# Editing a nanobody against a Sphingobacteriaceae histidine kinase

The target was a histidine kinase from Sphingobacteriaceae, possibly a single domain of it.

Target sequence: MKPQGIHILIIDDDEINNFIAGKLIKKVQENTVVNTCLNGLDGINYVKSKIDSDDFPDIIFLDINMPVMNGWEFLDLYSDLTSKIKKEVTINMLSSSVYNEDIEKAKIYPSVNKFISKPLTIEKIQNLFDGLKITQ

Starting nanobody, numbered sequentially along the chain rather than by an antibody scheme: EVQLVESGGGLVQPGGSLRLSCTASGMTLSKKFVGWYRQAPGNQRELAATITYWGSIYYADSVKGRFTISRDKNTVYLQMNSLKPEDTAVYYCHLLFASRSGDLVDYWGQGTQVTVSS

Computed backbone of the complex, before any changes:
């Protein structure tokens, strides 16, 4: 039972996309708390700030191309923090164009669940939640 | 002990140039996130430029086209051209990495003053 809801972090530099994605996530599963960061640096600082907290993210949506710190650089730092993370977390990569090189590169990061093409839609979110066995 | 030492600040006229350096003692910059922040009086510290260990570079809109960040093994540089009075600030070097123990660690330099005034 998750009395405080499923915590979701979106790390993506597109403010409009983040707002829309947050609304769609709530529509698919009301028992969610969605937070957003606009680059990998803000994302990794958010993760650090929550590392001992009950509201640490359960699910992360991670864009590849972002200013300041991109998704791959975030994953490198995140990978080094996993020994301190006390819950099961899945990272879902977001990309406007999915290249085979990116898919192969992601395989070295155990926390990465899958690639999802942008934009996030209700169908894509529902399919992800079904695969993670998240029910209303 | 690791220390970041900035140098190259000073007083310059509008339109002038300065080159800042930040040297890391006791470590190299490999696999570390390096950037320059600045803080004008009464303002919050803001990001000006970063360079990743992959070589990707970011500039804030306010400095894009005028500033150039670069680095070597233990020094990061900020070439500042076409300086304006609004560039007046204390400039800080920032280093970010994950330690071998799994902690996210950052170091800040003590800052170097840049003053652009006629």
């Amino acid at each position: 039972m998750k009395p405080q809801g499923i915590h979701i972090l979106i790390i993506d530099d597109d403010e409009i996309n983040n707002f829309i994605a947050g609304k769609l996530i709530k529509k698919v599963q009301e028992n969610t708390v969605v937070n957003t960061c606009l680059n990998g640096l803000d994302g990794i600082n958010y993760v650090k700030s929550k590392i001992d907290s009950d509201d640490f993210p359960d699910i992360i949506f991670l864009d590849i191309n972002m200013p300041v710190m991109n998704g791959w650089e975030f994953l490198d730092l995140y990978s080094d923090l996993t020994s301190k993370i006390k819950k099961e977390v899945t990272i879902n990569m977001l990309s406007s164009s999915v290249y085979n090189e990116d898919i192969e590169k992601a395989k070295i990061y155990p926390s990465v669940n899958k690639f999802i093409s942008k934009p996030l839609t209700i169908e894509k979110i529902q399919n992800l939640f079904d695969g993670l066995k998240i029910t209303q | 002990e690791v220390q970041l030492v900035e140098s190259g600040g000073g007083l310059v006229q509008p339109g002038g140039s300065l080159r800042l350096s930040c040297t890391a003692s006791g470590m190299t910059l490999s696999k570390k996130f390096v950037g320059w922040y600045r803080q004008a009086p009464g303002n919050q510290r803001e990001l000006a430029a970063t360079i990743t260990y992959w070589g990707s570079i970011y500039y804030a809109d306010s400095v894009k086209g005028r500033f150039t960040i670069s680095r070597d093994k233990n020094t990061v540089y900020l070439q500042m051209n076409s300086l304006k009075p609004e560039d007046t600030a204390v400039y800080y070097c920032h280093l970010l990495f994950a330690s071998r123990s799994g902690d996210l660690v950052d170091y800040w330099g003590q800052g170097t003053q840049v003053t652009v005034s006629s």

All structures and binding effects here were computed, and confirming them would take experiments.

## CDR3 and CDR1

The first candidate, L104->I in CDR3, was predicted to compromise binding. The edit moved the branch of a hydrophobic side chain closer to the backbone, but neither this variant nor the starting nanobody could be placed reliably on the target, so no contact explained the loss.

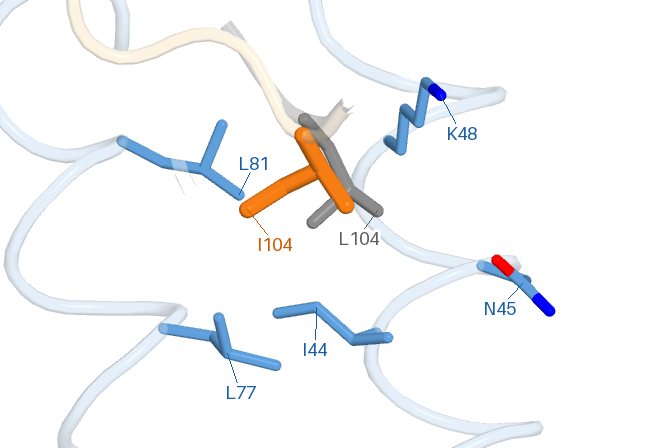
L104->I near target I44, K48 and L81, with the old side chain in gray, the new one in orange and target residues in blue. Throughout, dashed lines are the polar contacts of just the one model drawn; the text follows the consensus of the predictions, so the two can differ.

When D106->N was introduced into CDR3 of the starting design, predicted binding declined. The amide kept the size of the aspartate while removing its charge. The binding mode remained uncertain, which left the cause open.

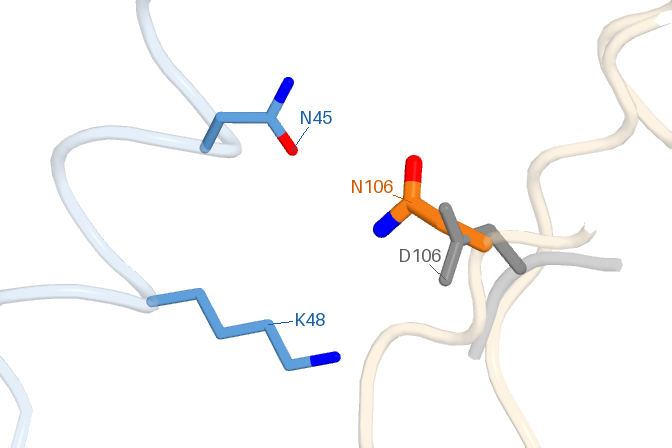
D106->N beside target N45 and K48.

Variant F33->P, in CDR1, was modelled as a weaker binder than the start. Proline removed an aromatic ring and constrained the backbone. Either could have hurt, and there was no trustworthy complex to distinguish them.

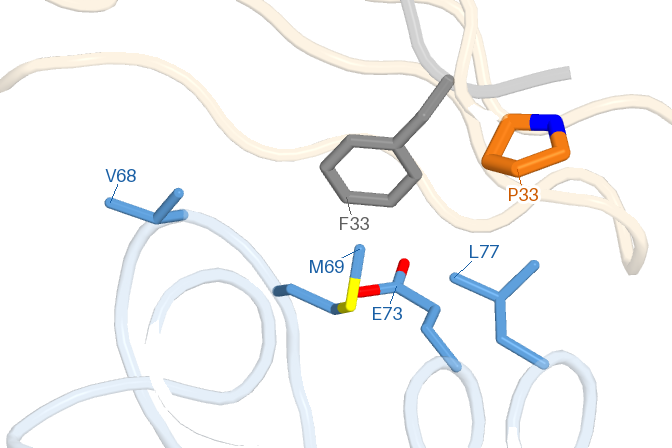
F33->P with target V68, M69, E73 and L77.

For L96->W in CDR3, the model expected binding to fall. The indole may have been too bulky for this position, although the nanobody's placement was doubtful both before and after. The starting design remained the running best.

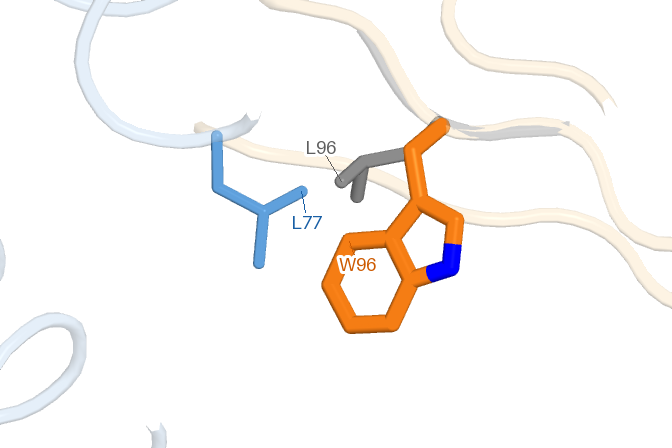
L96->W near target L77, with the old binder laid onto the new pose.

## CDR2 and the surface around target M69 and E73

In the computational screen, T52->S in CDR2 was predicted to strengthen binding. The nanobody now took up a well-defined position, with its S52 hydrogen-bonded to E73 on a target helix. Serine kept the hydroxyl of threonine and shed the methyl group, which plausibly let it approach the carboxylate more easily. This candidate became the running best.

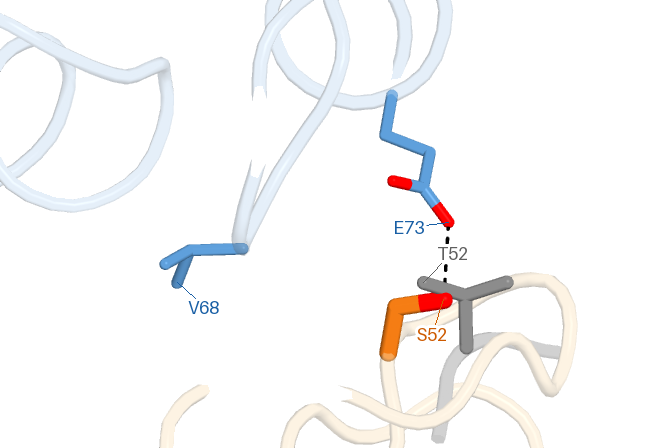
T52->S with target V68 and E73.

With L96->I added in CDR3, binding looked likely to be severely compromised. The leucine had made only glancing contact with target L41, I44, N45 and M69, yet with isoleucine the complex was no longer well defined. Such light contacts hardly explained so large a loss. Since tryptophan had also done worse here, the shape of leucine may have mattered for supporting the loop, and it stayed.

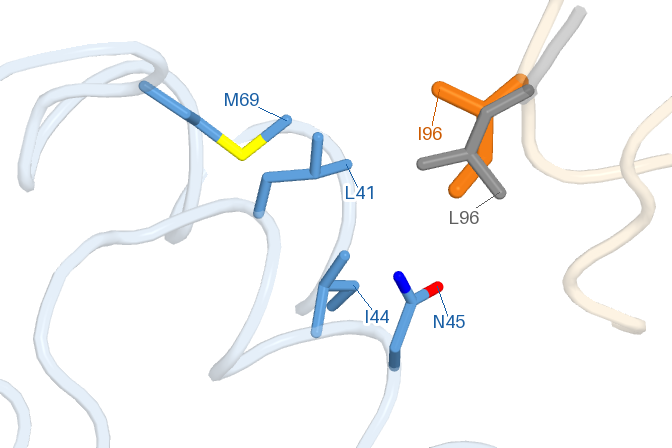
L96->I among target L41, I44, N45 and M69.

When S56->N was introduced into CDR2 of the running best, computed binding improved. The serine had held no lasting contact, whereas the longer asparagine just reached target N70 and E73. Nearby, binder W54 gained packing against target K105, so the benefit may have come partly from a resettling of the loop. N56 was carried forward with S52.

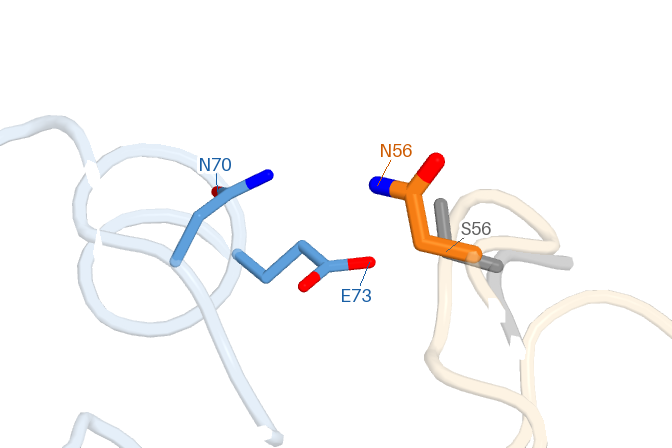
S56->N beside target N70 and E73.

Variant F33->L behaved in the model as a compromised binder. The CDR1 phenylalanine had rested on a hydrophobic patch formed by target L41, from a helix, and V68 and M69, from a loop. With leucine, no dependable arrangement emerged. Together with the proline result, this suggested that the patch needed the breadth of the ring as well as its hydrophobicity, and F33 was retained.

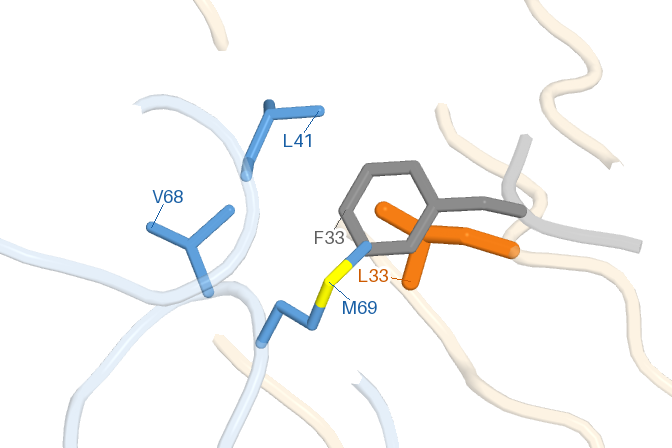
F33->L against target L41, V68 and M69.

## The target helix from E73 to K84

For Y53->R/L104->E, the model expected binding to fall sharply. In CDR2, Y53 had lain against target E73 and D76, with a backbone hydrogen bond to E73. In CDR3, L104 had nestled among target I44, K48 and L81, with a backbone hydrogen bond to K48. The double variant could not be positioned with confidence and was dropped. Putting a carboxylate into a largely nonpolar site was a plausible cause, but the arginine could also have contributed.

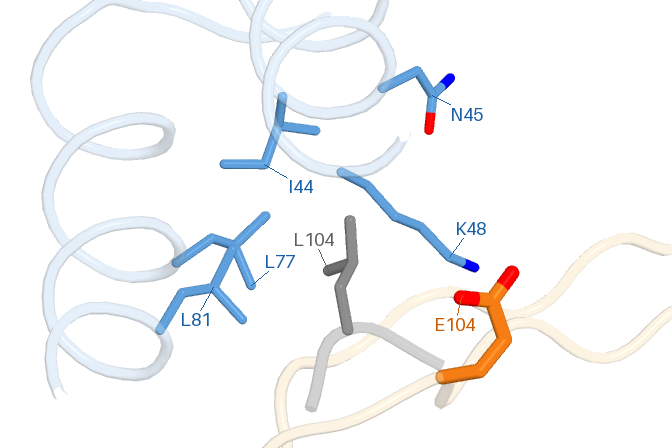
L104->E near target I44, K48, L77 and L81, with the variant laid onto the earlier design's pose.

On its own, Y53->L was predicted to strengthen binding greatly. The backbone hydrogen bond to target E73 survived, while side-chain packing shifted from the acidic E73 and D76 toward target L77. A compact aliphatic group probably suited that hydrophobic spot on the helix better than the phenol had. Binder L104 also gained contact with target L77, while binder L47 and W54 lost their packing against target V68 and K105, respectively. L53 joined the running best.

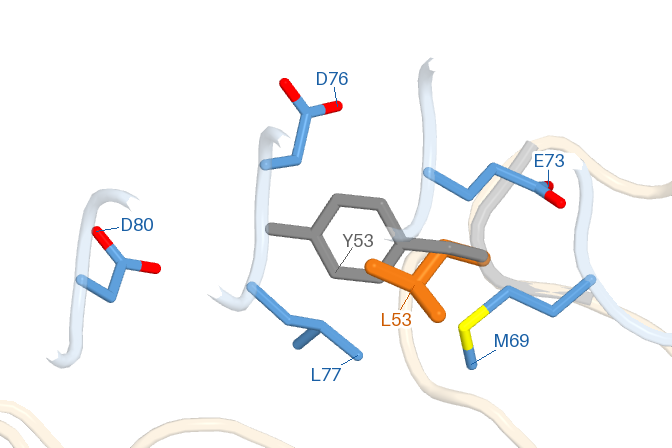
Y53->L with target M69, E73, D76, L77 and D80.

With S52->Y/D103->N, binding was expected to be badly compromised. Binder S52 had supplied a hydrogen bond to target E73, and D103 in CDR3 had formed a salt bridge with target K84. After the edits, the model found no convincing binding mode. Tyrosine may have crowded a site where serine had outperformed even threonine, and asparagine could not sustain an ion pair. The two effects could not be separated, and neither edit was kept.

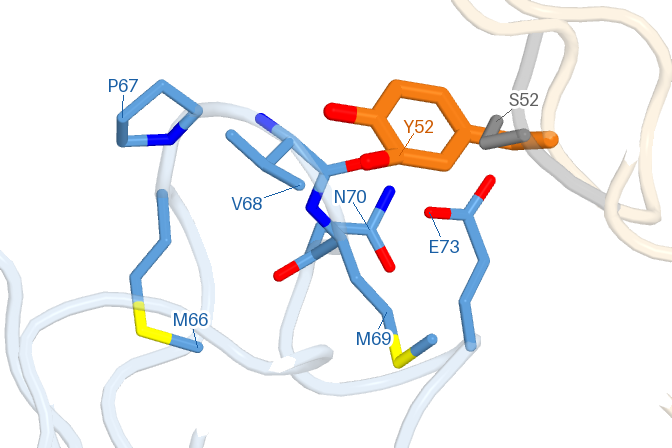
S52->Y near target P67, V68, M69, N70 and E73.

## CDR3 between target N45 and K84

When V105->L/D106->N was introduced into the running best, modelled binding improved. Binder position 105 had no persistent target contact with either side chain. Position 106 exchanged a salt bridge with target K48 for a hydrogen bond to target N45, about one helical turn away, and binder L104 lost its packing against target L77. D106->N alone had been unfavorable in the starting design, so the gain could have reflected L105, the remodelled CDR2 background or the pair acting together. Both edits were carried forward.

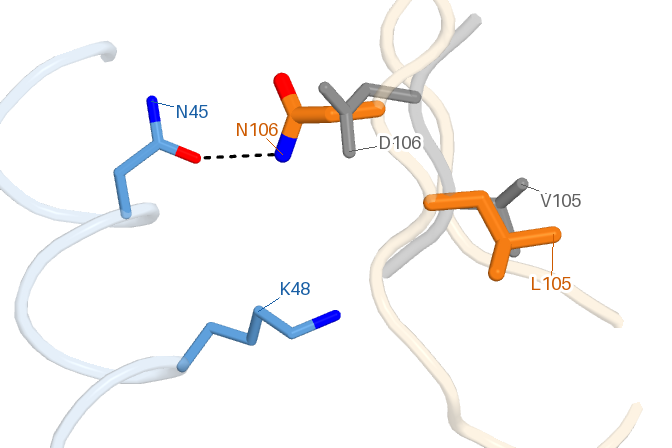
V105->L/D106->N with target N45 and K48.

Variant G102->Q came out of the calculation as a poorer binder. The glycine had only skimmed target D80, L81, S83 and K84, whereas glutamine lay against D80 and hydrogen-bonded to S83. Binder D103 also gained a salt bridge with target K48, and binder L104 regained target L77. These added contacts did not account for the decline. The loop may have needed the backbone freedom of glycine, which was retained.

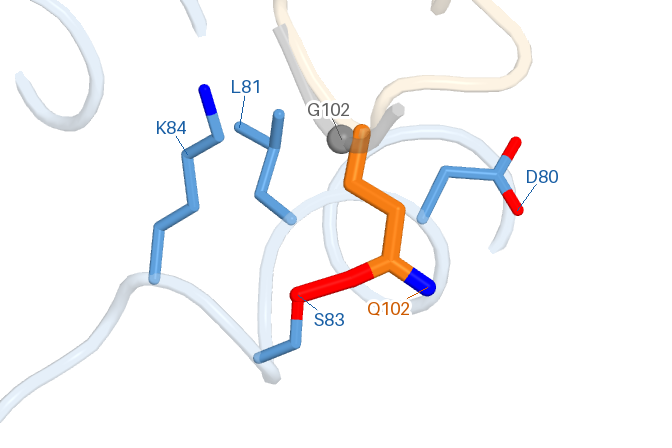
G102->Q beside target D80, L81, S83 and K84.

## The interface rim and the target's P67 loop

For S101->L in CDR3, the model expected binding to hold about level. Serine and leucine alike merely brushed target S83 and K84, so the larger side chain apparently found no hydrophobic surface to bury itself against. The running best kept its serine.

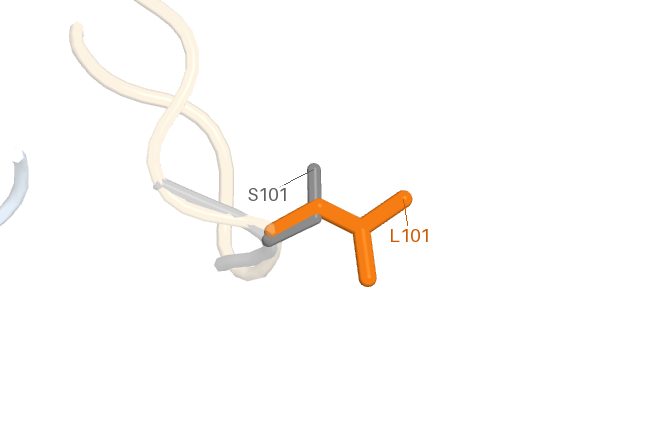
S101->L, with no target residue close enough to be drawn.

In the screen, I57->L in CDR2 was predicted to leave binding essentially unchanged. Neither isomer engaged the target consistently, which fitted the indifference to where the side chain branched. The edit was not carried forward.

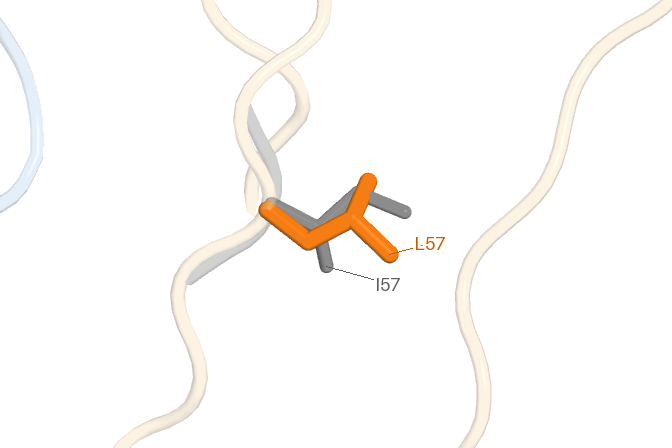
I57->L, with no target residue within drawing range.

With Y58->W/D103->G, the prediction was for compromised binding. Tryptophan in CDR2 covered target P67 and V68 much as tyrosine had. Glycine in CDR3 gave up the salt bridge with target K84 and only grazed that lysine and L81. Elsewhere, binder L96 gained packing against target L77, and binder N106 lost its hydrogen bond to target N45. The missing ion pair seemed the likelier cause, although no candidate isolated it, and both edits were discarded.

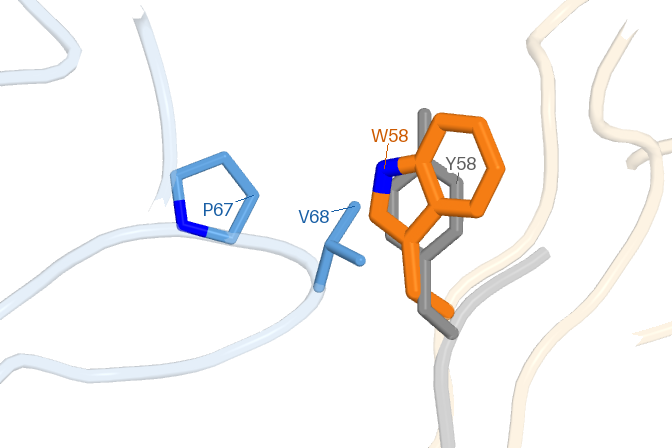
Y58->W against target P67 and V68.

When G55->D/S101->L was introduced into the running best, predicted binding held roughly steady. Position 55 in CDR2 made no sustained contact as either glycine or aspartate, and L101 again lay only loosely beside target S83 and K84. Both positions appeared to be peripheral, and neither edit was adopted.

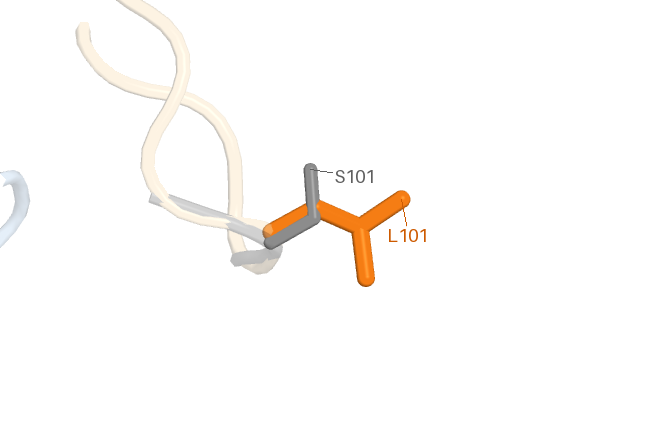
S101->L from the paired edit, with no target residue near enough to be shown.

## The assembled interface

The best design overall carried T52->S/Y53->L/S56->N/V105->L/D106->N. It was predicted to bind far better than the starting nanobody, and its interface was modelled with confidence.

Final sequence: EVQLVESGGGLVQPGGSLRLSCTASGMTLSKKFVGWYRQAPGNQRELAATISLWGNIYYADSVKGRFTISRDKNTVYLQMNSLKPEDTAVYYCHLLFASRSGDLLNYWGQGTQVTVSS

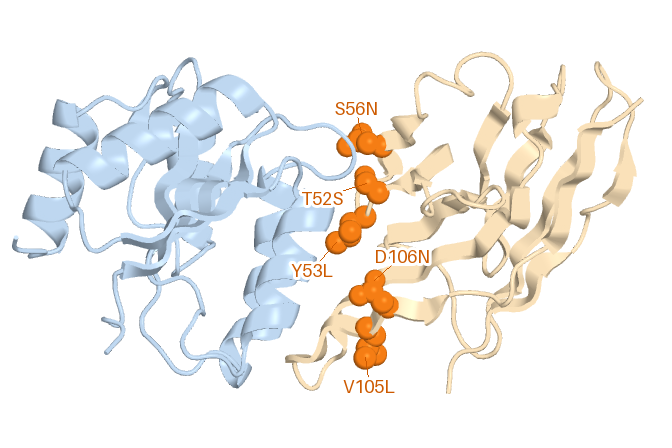
The whole final complex, with the target in pale blue, the binder in pale orange and the side chains that differ from the start as orange spheres.

The predictions favored a CDR2 fitted closely around target E73. A small hydroxyl side chain at binder position 52 hydrogen-bonded to that glutamate, and positions 53 and 54 added backbone hydrogen bonds. Leucine was preferred at 53, where it lay against target E73 and L77 in the final complex, and asparagine was preferred to serine at 56. Binder W54, never edited, leaned on target W72 and E73 and hydrogen-bonded to D76.

Around the target loop, the models favored broad hydrophobic cover. Binder F33 spread its ring over target L41, V68 and M69, binder Y58 met target P67 and V68, and framework L47 was back against V68 in the final model.

In CDR3, the favored arrangement placed a leucine at 104 among target I44, K48 and L81, an acidic side chain at 103 opposite target K84, and the small A98 against target D80. Binder N106 hydrogen-bonded to target N45, though it was favored only alongside L105 in the later background.

The predictions argued against replacing binder F33, L96, G102 or L104, even with a close isomer in the case of the two leucines. On the less certain evidence of paired edits, they also disfavored bulk at 52, arginine at 53 and loss of the charge at 103. The edits tried at binder positions 55, 57 and 101 offered no clear predicted gain.